Designing a minibinder against a DUF2946 domain-containing protein

The target is a DUF2946 domain-containing protein from Betaproteobacteria.

Target sequence: MDQTVLRSMAKWPNVPDVYGWLCLDRRGNWLLQGERIGNQALGDFIARNYQPDARGCWHFQNGPQRVFVALAYTPLVLHFEAEALLDHCGRPFQPEQAFVDEEGSVLIWGKSGIGLLDDRDLAGYAERTAGLPGIASGAVPGRFGFVRHPAP

Starting binder sequence: SEIEDRILELIDDIDDDDDASNELFKILEENPEYAEVILDGLEEYEKRVPVEKLKKAVAQGLLVMVNLFLDGGVSPEKVKDFYEKNVELLNQ

The predicted pose of the binder on its target:
């Protein structure tokens, strides 16, 4: 979490939480009011300050304000850069177990939580899907302890 | 000053140009003493643009500016007033 965020939290306590503004799509893009954020510095700021609360609701901490994120599926979206697996926040992701859902999407569990493999990487992952356990997409939030559509 | 003039130019383009909003964010992050100039400029921008255009600029301002306005020493009351006004605009 950024140091500027920590300083700002002390200056304005009890800011109301925000819902319905920010979404994470299946390719790891931040959507603001339905539109993809093109401001790189803003996207990086969101990514650095993105974490779950005790309810399993993922949020961006904007100083004292929590901006809760509606998820298209999982709280993390994963992609390969060469041999390295990264999440959509640019952090290394250490895989521990993988699953395939009924639509053929690959879900990967690790230390950081549950992530969806970006569909653009599925072709390069295809041979690894043999023998992976199946999972129903509707069971994913409950099984991995997150909320797709946070609400007050 | 040159920075203040640049800020005003960037604010005029904030809704239509991702590079302008990115540069404005970086200026505020690197020059917190200009936080109130930026907030005042955004308030003036909001008076002169159509509501439909304001929603994108307002949402970006809230996500970029609340944290940085507070860190830049803008009074919490002023930041709260800016925030509450803009939340009302987004809900229209």

All structures and binding effects described here come from computation, and none has been measured.

What happens when the starting binder, our first baseline, receives p.Leu70Ile and p.Asp71Glu in its fourth helix?

Prediction: Affinity is lower, so the baseline stands. Ile70 still packs against target Ser8, Lys11, Trp12 and Pro64, and Glu71 keeps the salt bridge to target Arg7. However, backbone hydrogen bonds to target Lys11 and Ser8 disappear, and binder Tyr83 leaves target Trp12. The pair may seat the helix less well, though neither replacement can be blamed alone.

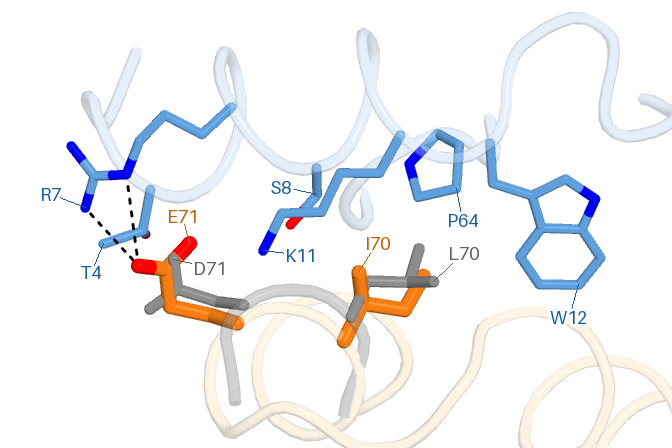
Replacements p.Leu70Ile and p.Asp71Glu near target Arg7, Ser8, Lys11 and Trp12, with old side chains gray, new ones orange and target residues blue. These views use one predicted model apiece and draw its polar contacts as dashes; the description keeps to bonds found in a majority of the models.

How do p.Asp18Asn and p.Asn22Pro, in the second helix, affect the design?

Prediction: The pair is computed to be unfavorable and is dropped. Asn18 loses the contact with target Gly38. Pro22 rests on target Asn39 but cannot reproduce Asn22's hydrogen bond to the backbone of target Ala41, and binder Lys26 also leaves Ala41. The binder's hold on this stretch probably loosens.

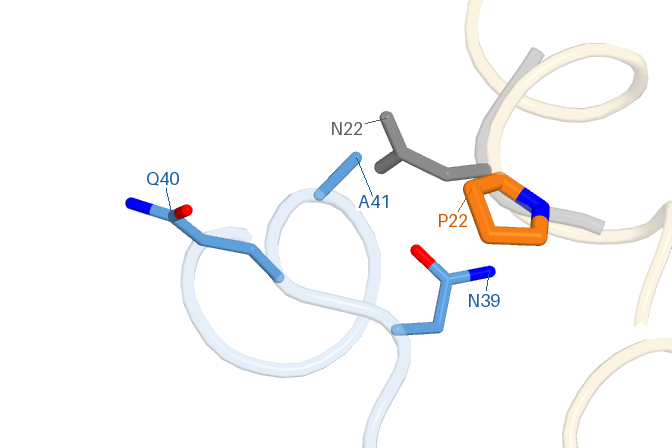
Replacement p.Asn22Pro beside target Asn39, Gln40 and Ala41.

What does p.Gln60Met do in the fourth helix?

Prediction: Affinity is higher, and this variant becomes the baseline. Gln60 only grazed target Leu32, whereas Met60 packs against target Trp21, Leu32, Leu42 and Phe60. A flexible, nonpolar chain plausibly suits this hydrophobic cluster better than an amide does. Binder Lys56 also gains a hydrogen bond to target Gln33.

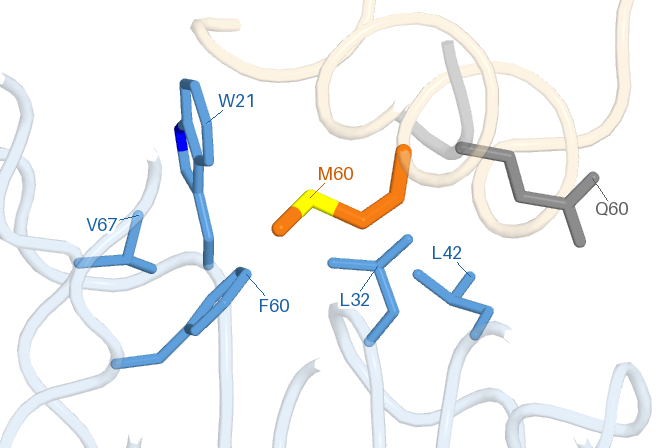
Replacement p.Gln60Met among target Trp21, Leu32, Leu42 and Phe60.

And p.Leu70Val, on its own?

Prediction: Affinity is essentially unchanged, and Leu70 stays. Valine packs against target Ser8 and Lys11 but gives up the contact with target Trp12 and the backbone hydrogen bond to Lys11. Those interactions appear dispensable in this setting.

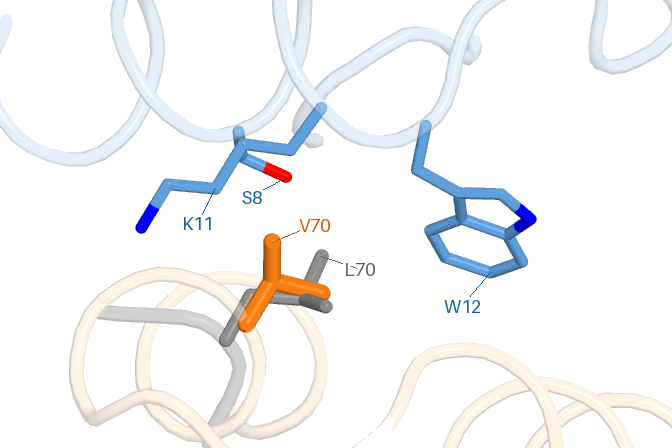
Replacement p.Leu70Val near target Ser8, Lys11 and Trp12.

What follows from p.Glu29Met in the second helix?

Prediction: A loss is predicted, leaving the baseline as it is. Glu29 lay near the like charge of target Asp2 but formed a salt bridge with target Arg48, which Met29 hardly reaches. The lost attraction seems to outweigh any relief from repulsion.

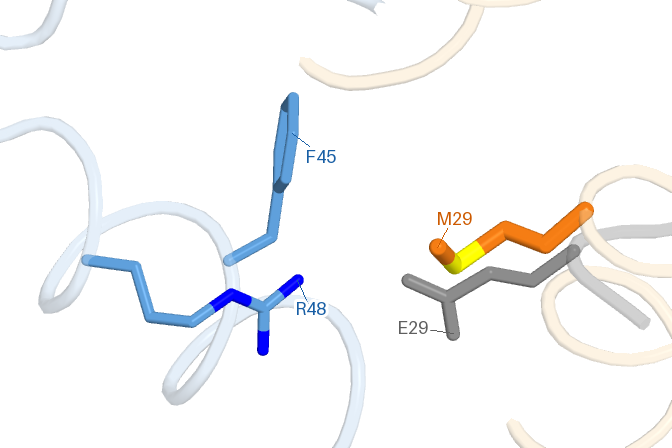
Replacement p.Glu29Met near target Phe45 and Arg48.

How does the fourth helix respond to p.Lys56Leu with p.Met60Thr?

Prediction: Affinity is lower, and neither is kept. Leu56 touches target Gln33 but cannot hydrogen-bond to it as lysine did. The short Thr60 reaches only Leu32 of the target's hydrophobic cluster. Poorer filling would fit the earlier result with methionine, although both replacements may contribute.

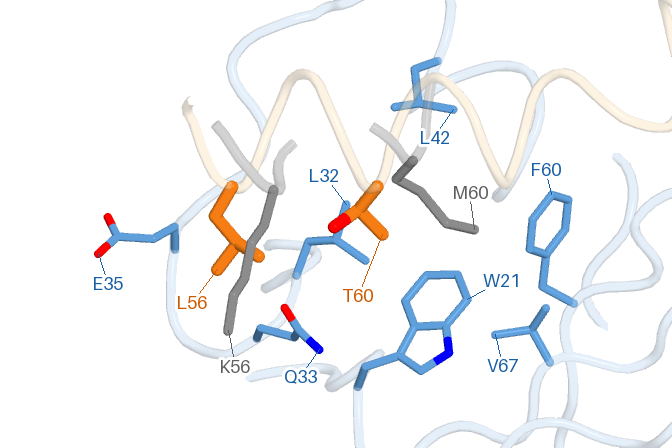
Replacements p.Met60Thr and p.Lys56Leu near target Trp21, Leu32, Gln33, Leu42 and Phe60.

What if p.Asn22Asp is combined with p.Leu68Tyr?

Prediction: The combination is computed to be favorable, and both join the baseline. Asp22 keeps the hydrogen bond to the backbone of target Ala41 and adds one to that of Gln40, as suits a carboxylate facing backbone NH groups. In the fourth helix, Leu68 merely brushed target Thr4, while the larger Tyr68 packs against Thr4 and Phe45. Either replacement, or both, could supply the gain.

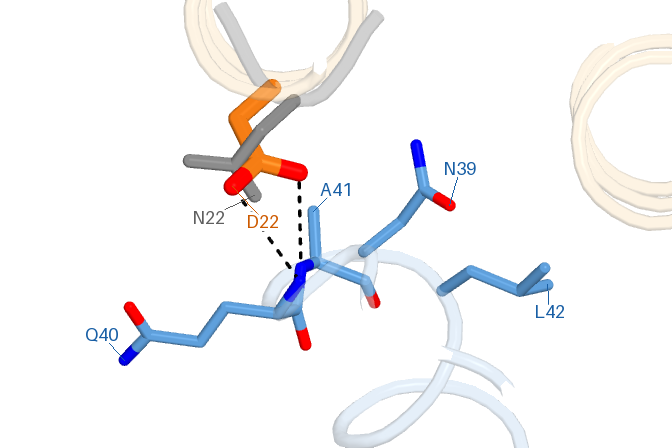
Replacement p.Asn22Asp beside target Asn39, Gln40, Ala41 and Leu42.

What is the effect of p.Pro76Leu in the fifth helix?

Prediction: This is a predicted gain, and it is carried forward. Pro76 had no lasting contact with the target, but Leu76 packs against target Trp12. Covering that broad aromatic side chain with a nonpolar group is the likely benefit.

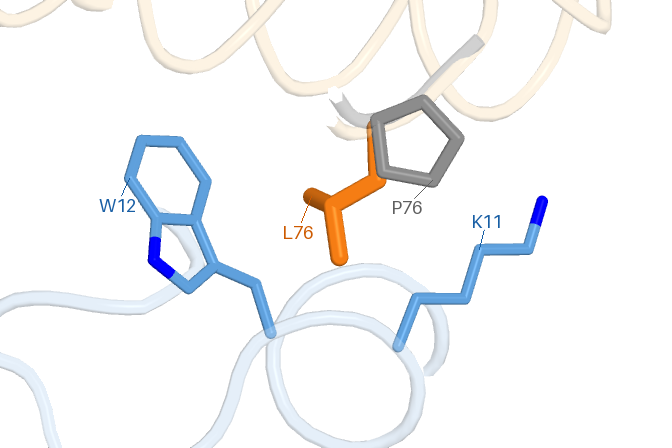
Replacement p.Pro76Leu near target Lys11 and Trp12.

Do p.Asp18Glu and p.Val79Thr make a difference?

Prediction: Affinity stays about the same, and so does the baseline. Glu18 settles against target Gly38 and Thr79 against target Trp12, where their predecessors made only glancing contact. Closer contact does not always bring a computed benefit.

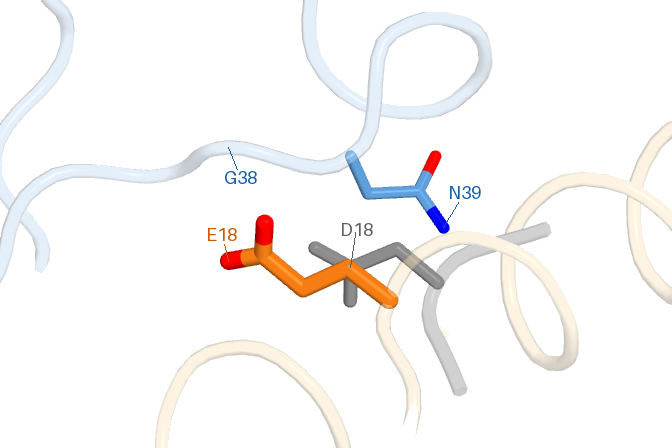
Replacement p.Asp18Glu beside target Gly38 and Asn39.

How does p.Tyr68Ile fare?

Prediction: Affinity is lower, so Tyr68 remains. Isoleucine loses the packing against target Thr4 and Phe45, and neighboring binder Asn67 loses a backbone hydrogen bond to Thr4. Since leucine also made little contact here, reach and ring shape seem to matter more than hydrophobicity alone.

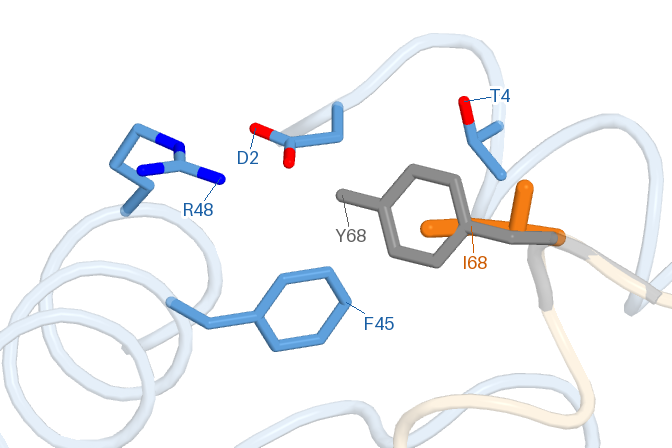
Replacement p.Tyr68Ile near target Asp2, Thr4, Phe45 and Arg48.

What do p.Ala57Pro and p.Gly61Leu do to the fourth helix?

Prediction: Together they give a predicted gain and enter the baseline. Both original residues scarcely touched the target. Pro57 now packs against target Glu35 and Ile37, and Leu61 against target Leu42. The added nonpolar surface may outweigh two hydrogen bonds lost at target Thr4, but the credit cannot be divided between the replacements.

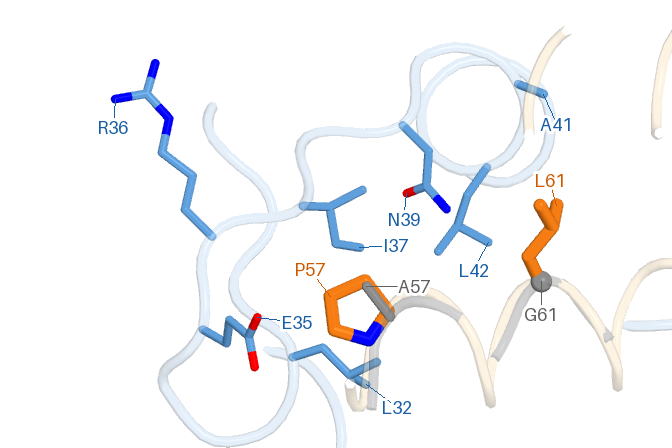
Replacements p.Ala57Pro and p.Gly61Leu near target Glu35, Ile37 and Leu42.

What about p.Leu70Val together with p.Leu90Ile?

Prediction: The variant is computed to be unfavorable and is set aside. Val70 again trades a backbone hydrogen bond to target Lys11 for packing. In the fifth helix, Ile90 still touches target Trp21 but loses the backbone hydrogen bond to it and the packing against target Leu32. Val70 was neutral on an earlier baseline, so suspicion falls on Ile90, which is not tested alone.

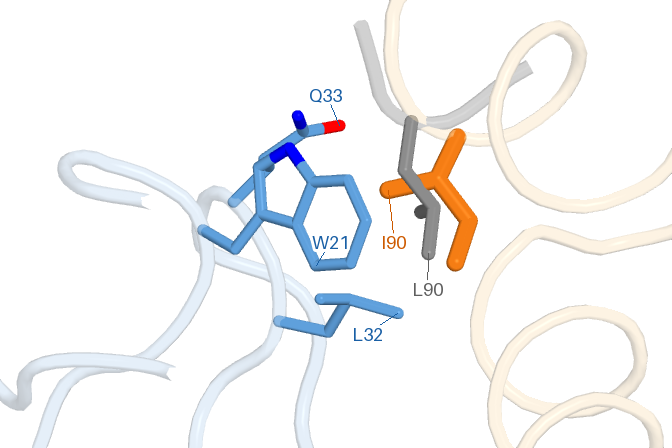
Replacement p.Leu90Ile near target Trp21, Leu32 and Gln33.

Where does p.Asp71Thr lead?

Prediction: The predicted loss is large, and the variant is rejected. Asp71 packed against target Thr4 and formed a salt bridge with target Arg7. With threonine, no reliable binding arrangement emerges, so its contacts cannot be read and the cause is uncertain. Threonine removes a charge, but it also branches close to the backbone, which helices tend to disfavor.

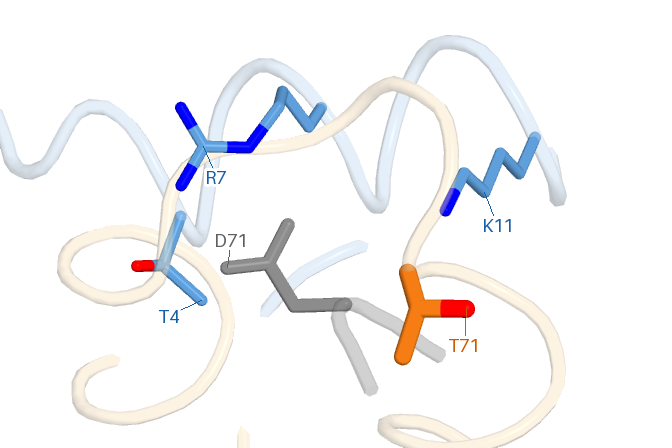
Replacement p.Asp71Thr near target Thr4, Arg7 and Lys11, with the variant laid onto the earlier design's pose.

What comes of p.Leu63Gly in the fourth helix?

Prediction: Affinity hardly moves, and Leu63 is retained. Glycine loses the packing against target Trp21 but preserves the backbone hydrogen bond to target Asn62, which needs no side chain. New contacts from binder Leu61 and Val64 may compensate.

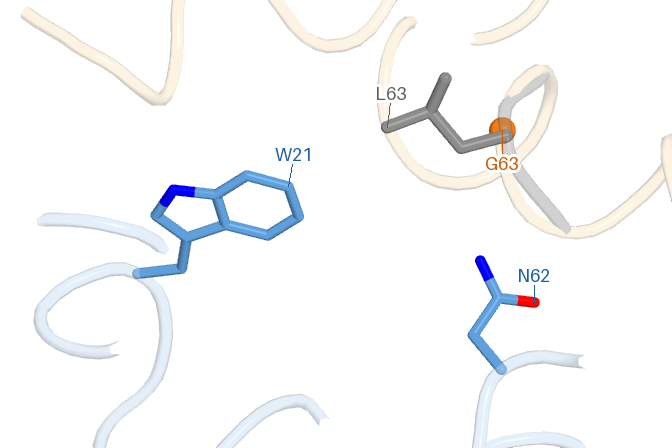
Replacement p.Leu63Gly near target Trp21 and Asn62.

How does the design take p.Leu61Phe with p.Asn67Met?

Prediction: Affinity is much lower, and both are discarded. Asn67 hydrogen-bonded to target Ser8, Asn62 and the backbone of Gly63, whereas Met67 finds no stable contact. Phe61 leaves target Leu42, the binder shifts, and its Asp22 loses hold of target Gln40 and Ala41. A missing polar anchor, an oversized ring or both could be responsible.

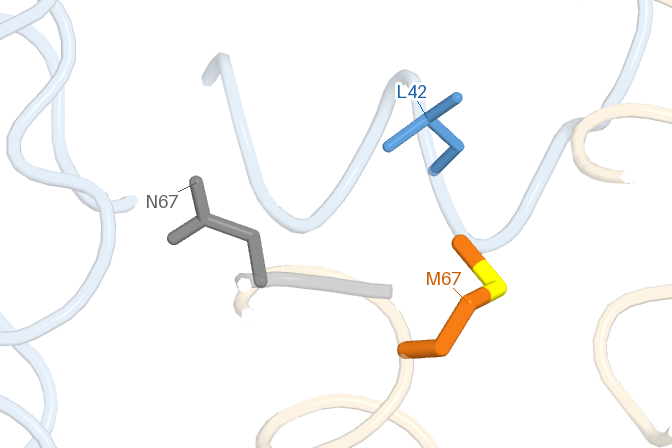
Replacement p.Asn67Met with target Leu42 drawn and the old binder laid onto the new pose.

Does p.Lys80Gln, in the fifth helix, change anything?

Prediction: There is no appreciable change in affinity, and Lys80 stays. Both side chains pack against target Trp12, suggesting that this contact does not depend on a positive charge.

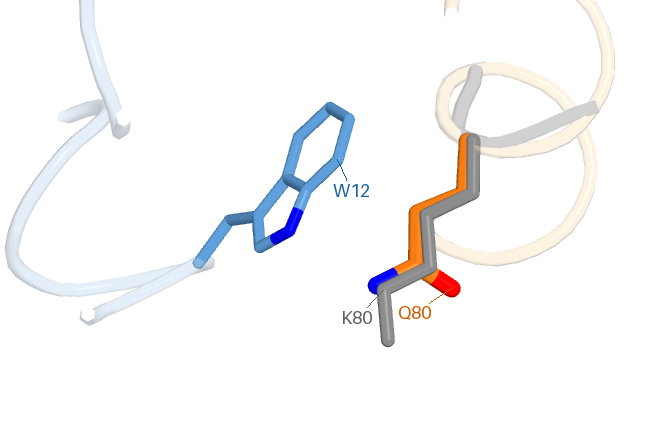
Replacement p.Lys80Gln beside target Trp12.

What results from p.Tyr83Asp and p.Leu90Ala in the same helix?

Prediction: The result is a predicted loss, and the baseline holds. Asp83 still touches target Trp12 but lacks tyrosine's hydrogen bond to target Gln65. Ala90 contacts target Val18 and Trp21 but loses Leu32 and the backbone hydrogen bond to Gln33. Smaller side chains probably fit this surface less well, though their separate effects are unknown.

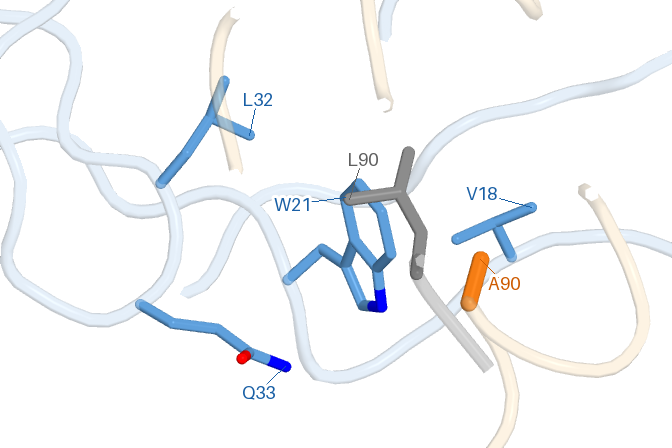
Replacement p.Leu90Ala near target Val18, Trp21, Leu32 and Gln33.

What does p.Asp71Ala do?

Prediction: Affinity is about level with the baseline, which keeps Asp71. Alanine only skims target Thr4 and Lys11 and cannot form the salt bridge to Arg7. That bridge therefore looks dispensable, and the threonine result more likely reflects shape or helix preference than lost charge.

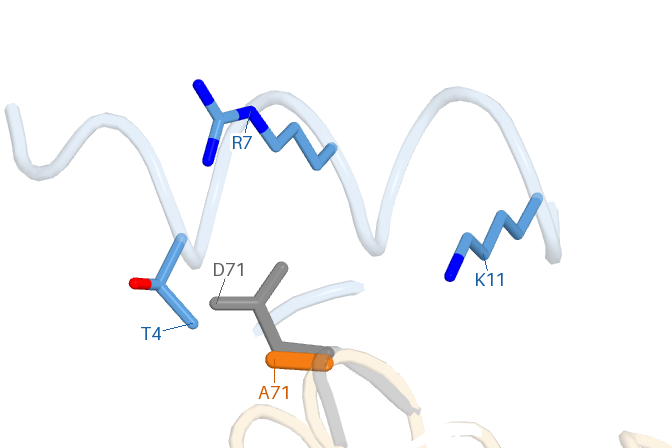
Replacement p.Asp71Ala near target Thr4, Arg7 and Lys11.

The best design overall carries p.Asn22Asp, p.Ala57Pro, p.Gln60Met, p.Gly61Leu, p.Leu68Tyr and p.Pro76Leu. Its predicted affinity is much higher than that of the starting binder, and its interface is modelled with confidence.

Final binder sequence: SEIEDRILELIDDIDDDDDASDELFKILEENPEYAEVILDGLEEYEKRVPVEKLKKPVAMLLLVMVNYFLDGGVSLEKVKDFYEKNVELLNQ

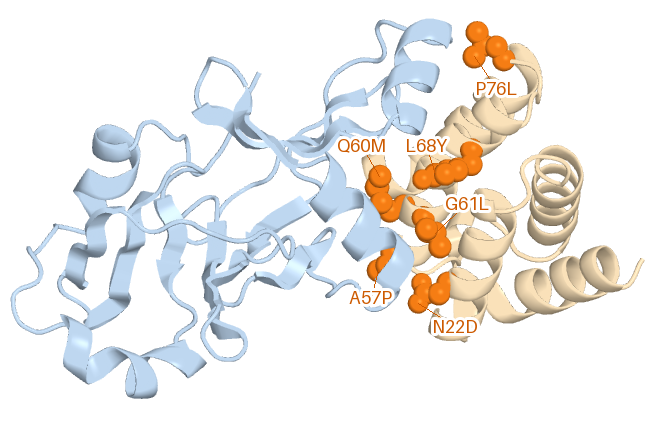
The whole final complex, with the target pale blue, the binder pale orange and side chains that differ from the start as orange spheres.

For this target, the predictions favor nonpolar side chains long enough to reach its hydrophobic surfaces. The clearest cases are binder Met60 against target Trp21, Leu32, Leu42 and Phe60, binder Tyr68 against target Thr4 and Phe45, and binder Leu76 against target Trp12. Binder Pro57 and Leu61 are supported as a pair.

Polar partners appear useful at binder Asp22, facing the backbone of target Gln40 and Ala41, and at binder Asn67, facing target Ser8, Asn62 and Gly63, though neither is tested alone. The same caution applies to keeping binder Lys56, Tyr83 and Leu90. Binder Glu29 is preferred over methionine, although its salt bridge to target Arg48 is not evident in the final model.

Binder positions 63, 70, 71 and 80 each tolerate at least one replacement. The predictions weigh against isoleucine at 68 and the tested pairs that put proline at 22 or shorten 60, 83 and 90, and most strongly against threonine at 71 and the combination of Phe61 with Met67.